# Lab notebook: a three-helix minibinder on a recombinase catalytic domain

The surface covered here is a helical face of the target, a greasy strip with charged residues along its edges. The target is the resolvase/invertase-type recombinase catalytic domain-containing protein from Bacillota, whose family cuts and rejoins DNA. The binder is a 67-residue minibinder. Everything below, structures and outcomes alike, is computed by a structure prediction model, not measured, and real binding may differ.

Target sequence: MQKLKMAAYCRVSTDQEEQLLSYENQVNYYTNYISENPLYEYAGTYADEGISGTNTKKRDEFNRMIADCRAGKIDMIITKSISRFARNTLDCLNYVRELKDLGIGIIFEKENINNLRAKGEVLLTILSSLAQDESRSIS

Starting binder, the first baseline: MSEEAMRRLVRRLVREHMELYDREPGYSPLEIILMVFQKAAPEVSDEDASELGKAIVREFMRRLRAR

Folding the sequences together gives this model.
């Protein structure tokens, strides 16, 4: 049986020295987490940093991860929370919808949500409802 | 669960979480809405989960706009 390729998305400290430690700790955590489940194969850790004053590198690893998803290199994503994954409601809705269309699962640990499970469709409902409400307020 | 029971549950949980939202500047509306959903979801059937989600969004946004 072919294992599902699971990648981790995380954020690291902007302090260069703390960044290496933060990265290594998160890689160790997710490698162990993923390897303990026989359904999954570790596909890598994608980590972005907070870059004050520059927007060009703010989500380079996120974009690389999404490209790898589109290329069939990733079957599952795990991340700590929605706030680590998305900048706003529409951003979240668009990516969650795309991943679902690709058959790719995403797990939000803090929210205990998997977008491919039965209650994961409620995530899309909540996101859609909130995005629609926010659009009406702006108009 | 009855529509009235759902409304009571949603109003209570949203009210409680508005205090958290007001105190902690790092929470987004989406984060609060999902926290409320996670707390409320065990009280409803899977069939009612979509309506629960919509009700939470409506109540949270109503309270947010009233500020």
């Amino acid at each position: 049986m072919q294992k599902l390729k699971m990648a981790a998305y995380c954020r690291v400290s902007t302090d260069q020295e703390e960044q290496l430690l933060s990265y290594e700790n998160q890689v160790n955590y997710y490698t162990n987490y993923i390897s303990e489940n026989p359904l999954y194969e570790y596909a890598g850790t994608y980590a972005d940093e907070g870059i004050s004053g520059t927007n060009t590198k703010k989500r380079d690893e996120f974009n690389r991860m999404i490209a790898d998803c589109r290329a069939g290199k990733i079957d599952m994503i795990i991340t700590k929370s929605i706030s680590r994954f998305a900048r706003n409601t529409l951003d979240c809705l668009n990516y969650v919808r795309e991943l679902k269309d690709l058959g790719i699962g995403i797990i939000f640990e803090k929210e205990n949500i998997n977008n491919l499970r039965a209650k994961g469709e409620v995530l899309l409902t909540i996101l859609s409802s909130l995005a629609q409400d926010e659009s009406r307020s702006i108009s | 669960m009855s529509e009235e029971a759902m409304r009571r549950l949603v109003r209570r949980l949203v009210r409680e979480h508005m205090e958290l939202y007001d105190r902690e500047p790092g929470y987004s509306p989406l984060e609060i809405i999902l926290m409320v959903f996670q707390k409320a979801a065990p009280e409803v059937s899977d069939e009612d989960a979509s309506e629960l989600g919509k009700a939470i969004v409506r109540e949270f946004m109503r309270r947010l706009r009233a500020r």

On the target, I82, L123, I126, L127 and L130 supply most of the grease, while E111 and D133 supply negative charge. The binder meets them with helices 2 and 3. From helix 2, L30 rests on L127 and L130, I33 on L130, L34 on I82, E111, L123 and I126, and F37 on V122 and I126. Q38 hydrogen-bonds to the backbone of E111, and E31 bonds to S83 though E111's like charge is near. From helix 3, K54 lies against T125, V57 against I126, S129 and L130, and M61 against L130 and D133. R65 forms a salt bridge with D133 and also hydrogen-bonds to its backbone and to S137.

## V57H/R65K

This variant is predicted to bind far worse, and the baseline stays. In the baseline, V57 sits among I126, S129 and L130, and R65 pairs with D133. The model no longer places either new side chain with confidence. Histidine is more polar than valine, which probably suits this greasy patch poorly; lysine keeps the positive charge, so its share of the loss is unclear.

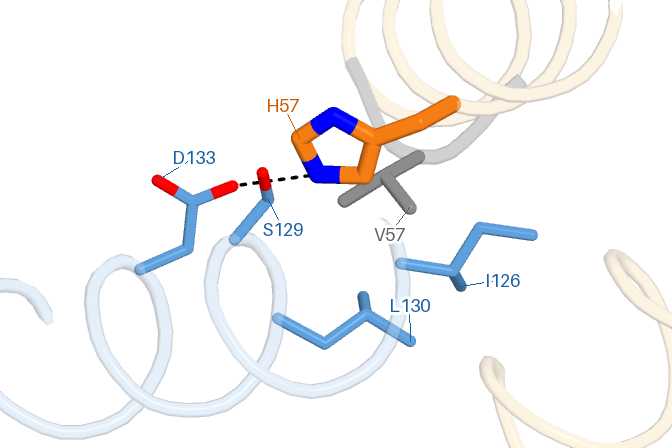
Close-up of V57H, with the old side chain gray, the new one orange and target residues I126, S129, L130 and D133 blue. Only one of the repeated predictions is pictured each time, with dashes for its possible hydrogen bonds; the text goes by what most predictions agree on, which may be fewer bonds.

## L30F/D46P

Predicted binding is weaker for this variant, so the baseline holds. F30 actually touches more of the target than L30 did, adding I82, L123 and I126 to L127 and L130. Binder residues L34 and F37, however, lose I126. Position 46, on helix 3, touches nothing steadily before or after. One possible reason is that the bulkier phenylalanine displaces its neighbors, but the proline may matter too.

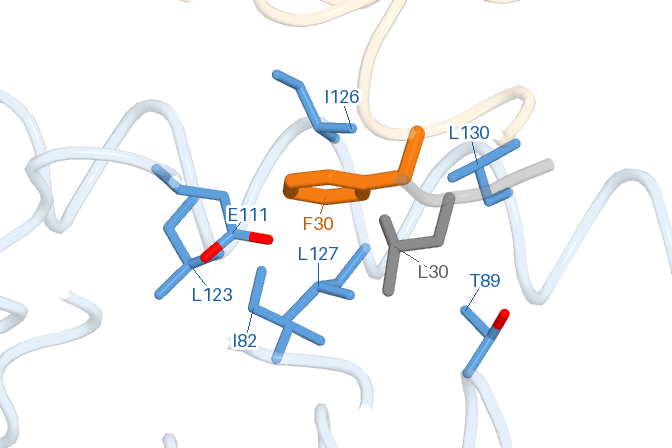
Close-up of L30F with target residues I82, T89, E111, L123, I126, L127 and L130.

## L34H/A49E

The pair is predicted to be strongly deleterious and is not kept. L34 is the helix 2 leucine resting on I82, L123 and I126, beside E111; A49, on helix 3, only grazes V122. Neither replacement gets a trustworthy position. Both changes put polar groups next to hydrophobic target residues, a likely but unseparated cause.

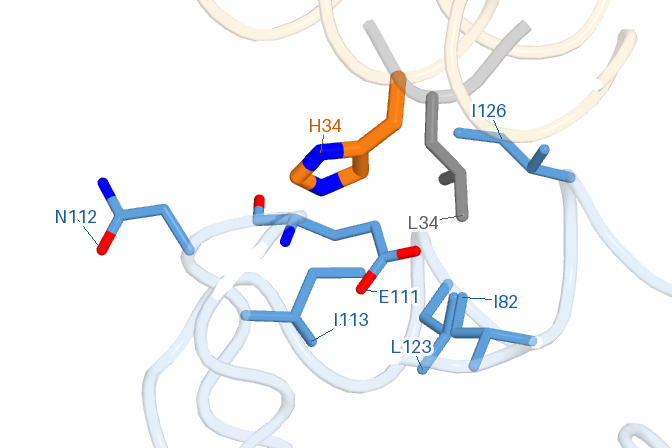
Close-up of L34H with target residues I82, E111, N112, I113, L123 and I126.

## F37K/R65K

Far weaker predicted binding follows from this pair, and the baseline is unchanged. F37 covers V122 and I126 from helix 2, and R65 holds D133 at the far end of helix 3. With both as lysine, the predicted interface is no longer dependable. A charged chain is a poor substitute for an aromatic ring over two aliphatic residues, which may explain much of the drop.

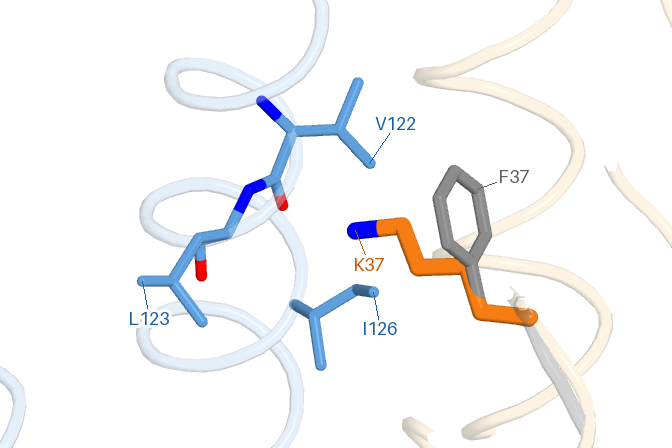
Close-up of F37K, the variant laid onto the earlier design's pose, with target residues V122, L123 and I126.

## A41S/M61H

Here too the variant is predicted to bind far worse, leaving the baseline in place. A41 has no steady contact with the target, nor does S41. H61 keeps D133 but gives up L130, which M61 had covered. Elsewhere, L34 loses I126 and R65 loses its salt bridge with D133. Histidine's greater polarity plausibly costs the contact with L130.

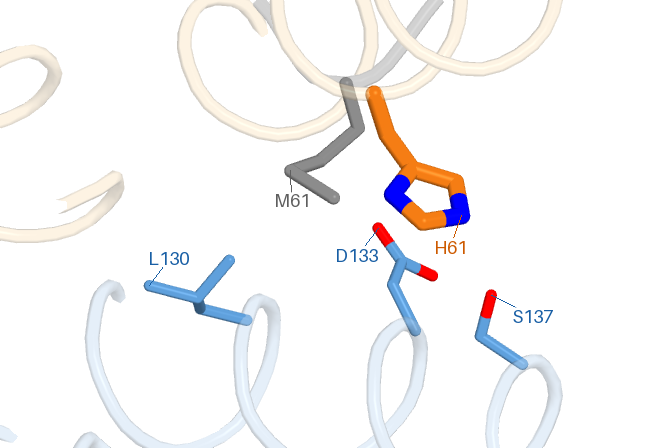
Close-up of M61H with target residues L130, D133 and S137.

## L30F/F37W

Two aromatic changes on helix 2 are together predicted to be highly deleterious; the baseline remains. L30 starts on L127 and L130, F37 on V122 and I126, and neither new ring is placed reliably. Both replacements are larger, so crowding is a reasonable suspicion, though the pair cannot say which ring is at fault.

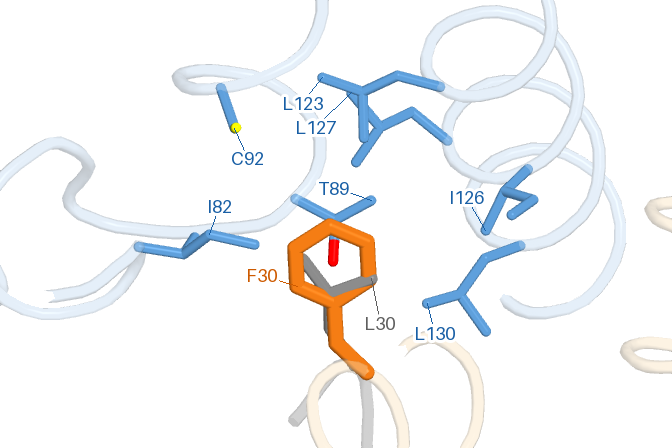
Close-up of L30F with target residues I82, T89, C92, L123, I126, L127 and L130.

## L34H/M61W

Predicted binding is much weaker, and neither change is carried forward. L34 gives up its place over I82, L123 and I126 to histidine, while M61, beside L130 and D133, becomes tryptophan. The model cannot settle either one. The loss again fits a polar ring being unwelcome at 34, but W61 may contribute.

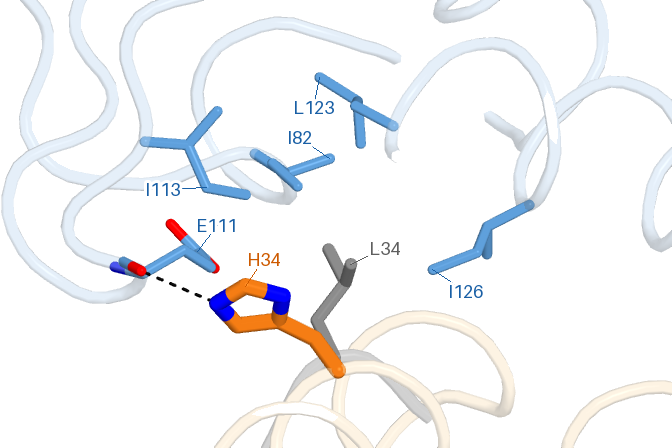
Close-up of L34H with target residues I82, E111, I113, L123 and I126.

## I32F/F37Y

This variant is predicted to be about neutral, so the baseline is retained. Position 32 has no steady target contact with either residue. Y37 stays on V122 and I126, just as F37 did. Around them, E31 gains a salt bridge with the target's K110 and I33 gains I126, while L34 and V57 lose I126. Tyrosine keeps the aromatic ring, which probably explains why it is tolerated.

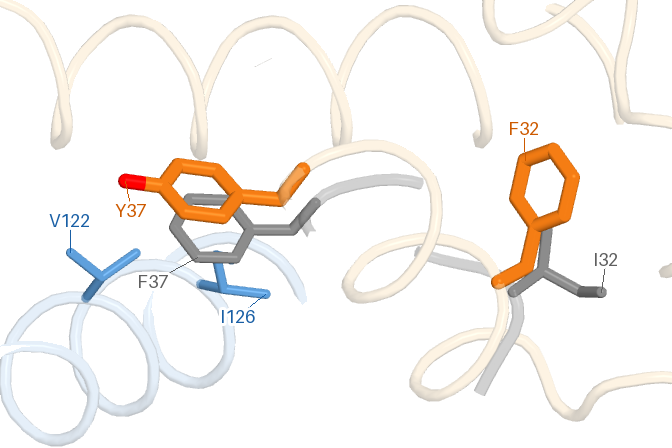
Close-up of F37Y and I32F with target residues V122 and I126.

## D46Q/G53K

The variant is predicted to bind far worse and is set aside. D46 has no steady contact to lose, and G53, on helix 3, only brushes I126. Even so, the predicted interface loses its confidence. Glycine has no side chain, so a long charged lysine may simply not fit so close to I126.

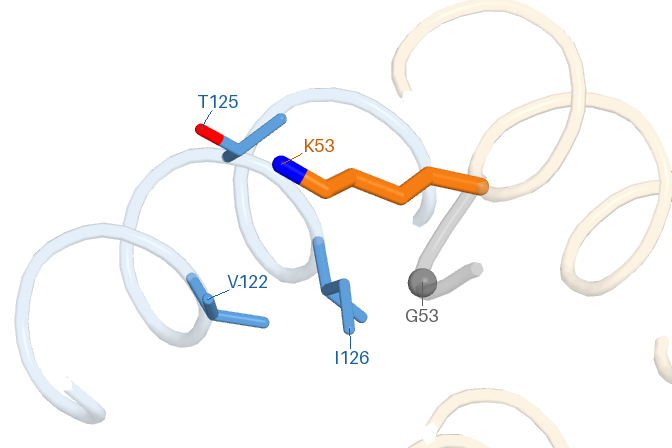
Close-up of G53K with target residues V122, T125 and I126.

## E19D/K54Q

No real change in binding is predicted, and the baseline stays. E19 lies on helix 1, away from any steady target contact, and D19 is no different. On helix 3, Q54 rests on T125 as K54 did. The positive charge at 54 therefore seems to matter little, as expected beside an uncharged threonine.

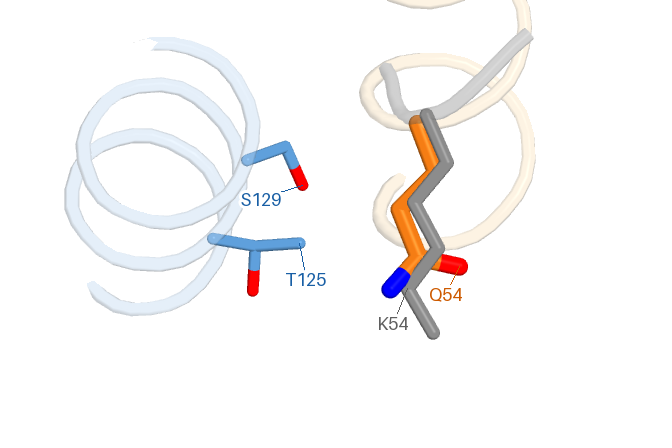
Close-up of K54Q with target residues T125 and S129.

## G53D/M61Q

Predicted binding is far weaker, so the baseline is kept. G53 sits close to I126, and M61 lies on L130 and D133. Neither D53 nor Q61 can be located with confidence. Each change brings polarity towards a hydrophobic target residue, a plausible shared cause that the pair leaves unresolved.

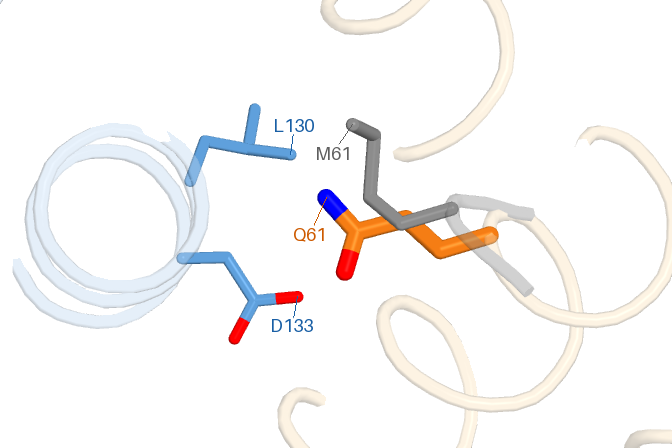
Close-up of M61Q with target residues L130 and D133.

## I33L/M61F

The pair is predicted to be deleterious, and the baseline goes on unchanged. On contacts alone this is surprising: L33 keeps L130 and adds I126, and F61 keeps both L130 and D133. E31 also gains a salt bridge with K110, and the binder's S50 a hydrogen bond to T125. Against that, L34 loses I126 and V57 loses L130. The contacts don't clearly explain the result.

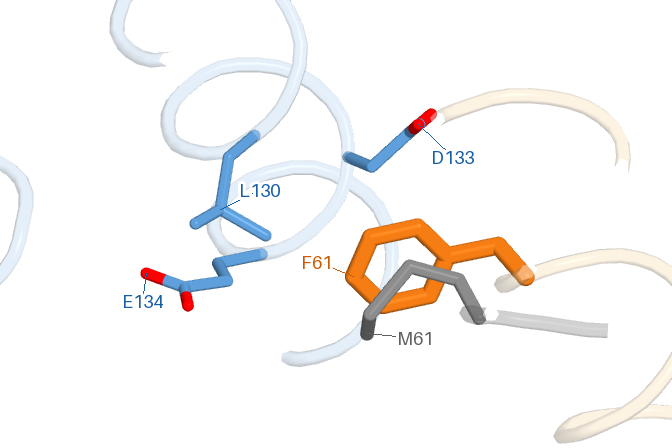
Close-up of M61F with target residues L130, D133 and E134.

## F37L/M61R

This variant is predicted to bind far worse and is dropped. F37 gives up its ring over V122 and I126, while M61 becomes a positively charged residue near D133. Opposite charges might have helped there, yet the model finds no reliable arrangement. Arginine is a poor match for L130, and leucine lacks the ring at 37; either could be responsible.

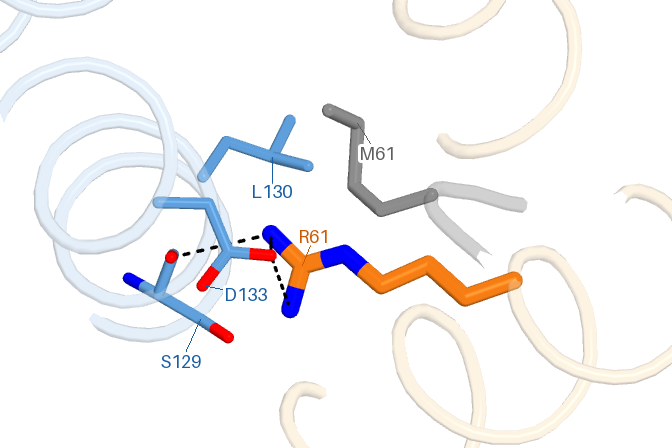
Close-up of M61R with target residues S129, L130 and D133.

## I33T/G53R

Predicted binding falls sharply, and the baseline stands. I33 rests on L130 from helix 2, and G53 passes close to I126 from helix 3. Neither T33 nor R53 has a dependable position. Threonine is more polar than isoleucine and arginine far bulkier than glycine, so both changes are plausible culprits.

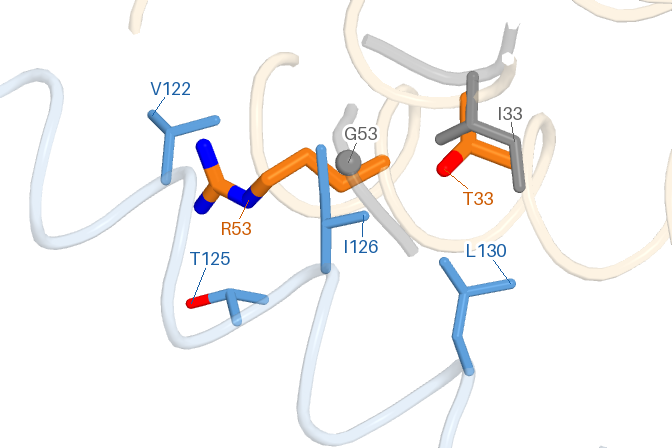
Close-up of G53R and I33T with target residues V122, T125, I126 and L130.

## D46E/A49W

The variant is predicted to bind better and becomes the new baseline, carrying both changes. W49 lies on A118 and V122, where A49 only skimmed V122. E46 now just reaches A118, a residue D46 never touched. I33 gains I126 as L34 loses it. Tryptophan's large hydrophobic surface probably accounts for the fuller coverage at 49, though the two changes are not tested apart.

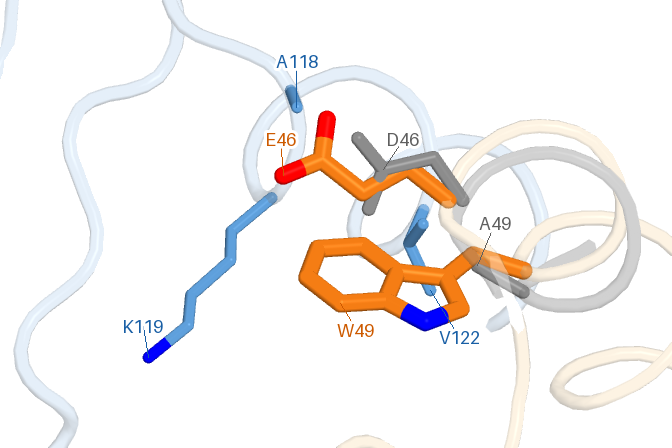
Close-up of A49W and D46E with target residues A118, K119 and V122.

## Q38D/V57F

Predicted binding is stronger again, and both changes join the baseline. D38 trades Q38's hydrogen bond to the backbone of E111 for a salt bridge with K119, a natural pairing of opposite charges. F57 stays on S129 and L130 but leaves I126, which L30 picks up. F37 and W49 now reach K119 as well. In exchange, I33 loses L130, and M61 loses both L130 and D133.

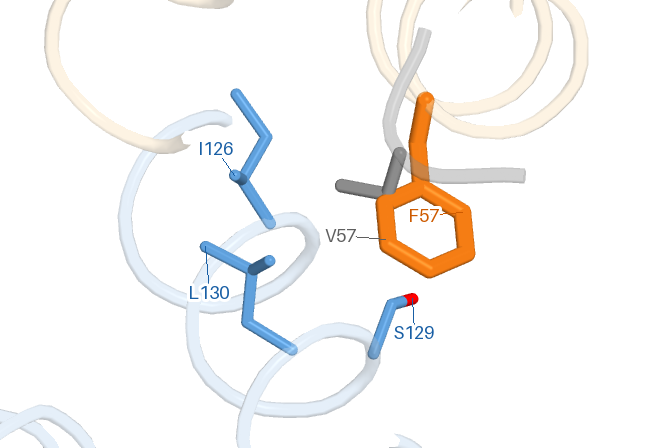
Close-up of V57F with target residues I126, S129 and L130.

## I33V/E46F

Against the new baseline, this variant is predicted to bind far worse and is not adopted. V33 still touches I126, but F46 loses E46's light contact with A118. L30 also lets go of L130, while R65 moves away from the like charge of R136. These modest shifts don't account for so large a drop.

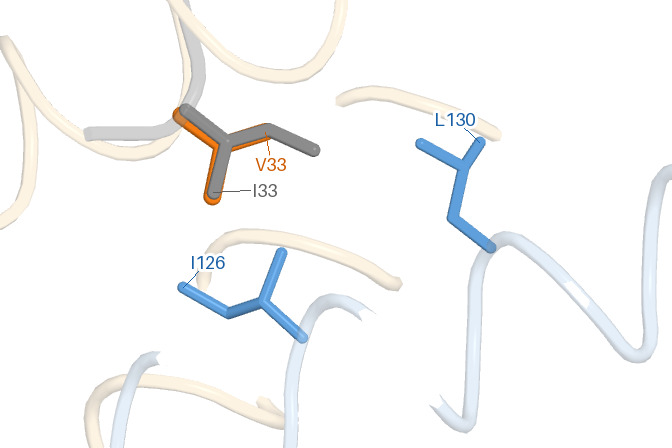
Close-up of I33V with target residues I126 and L130.

## E31D/F57L

This pair is predicted to be deleterious, so the baseline survives. L57 keeps F57's contacts with S129 and L130. D31, however, loses the salt bridge that E31 makes with K110, and L30 loses I126. Aspartate has the same charge on a shorter chain, so it may fail to reach the lysine.

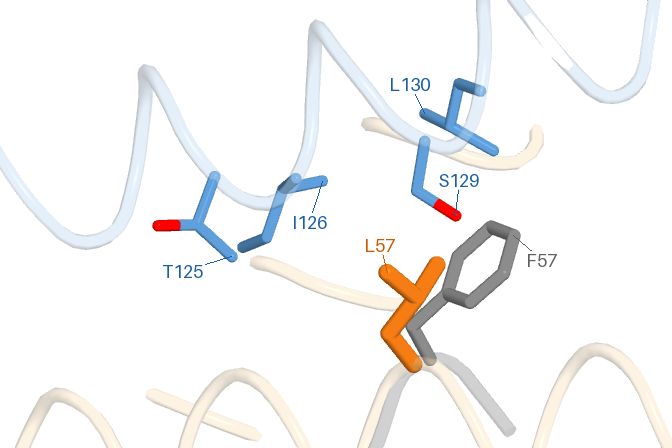
Close-up of F57L with target residues T125, I126, S129 and L130.

## The best design

The best design carries D46E, A49W, Q38D and V57F, and is predicted to bind far better than the start.

Final binder: MSEEAMRRLVRRLVREHMELYDREPGYSPLEIILMVFDKAAPEVSEEDWSELGKAIFREFMRRLRAR

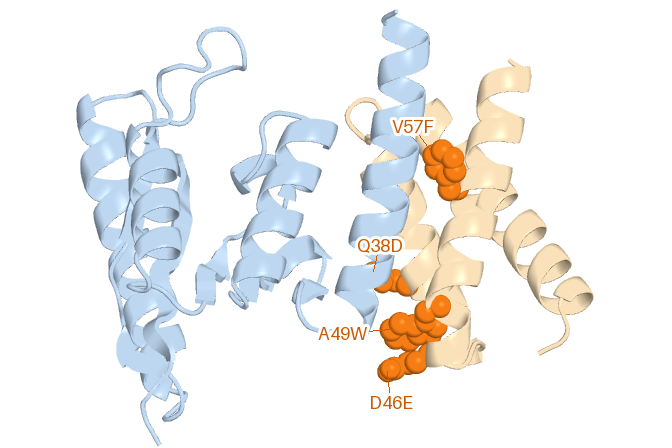
The whole final complex, target pale blue and binder pale orange, with the side chains that differ from the start as orange spheres.

## What this target wants from a binder

The predictions favor a hydrophobic stripe along helix 2. Leucine serves at 30, over I82, I126, L127 and L130, and at 34, which ends up on I113. Both variants with phenylalanine at 30 and both with histidine at 34 lose, always alongside another change. Isoleucine at 33 is the safe choice. Position 37 wants an aromatic ring of moderate size: phenylalanine and tyrosine do about equally well, while lysine, leucine and tryptophan appear only in losing pairs.

On helix 3, a broad aromatic at 49 looks valuable over A118 and K119, and phenylalanine at 57 suits S129 and L130, though each arrived with a partner. Glycine at 53 is best left alone, since lysine, aspartate and arginine all coincide with heavy predicted losses. Methionine at 61 is also worth keeping, as none of its five replacements helps, even though its own contacts fade in the final design. Position 54 is forgiving.

Charge belongs at the edges, matched to the target: glutamate at 31 for K110, aspartate at 38 for K119, arginine at 65 for D133. Lysine at 65 appears only in losing pairs, so its own effect stays uncertain. Above all, the predictions advise against placing polar or charged side chains over the greasy strip around I126 and L130.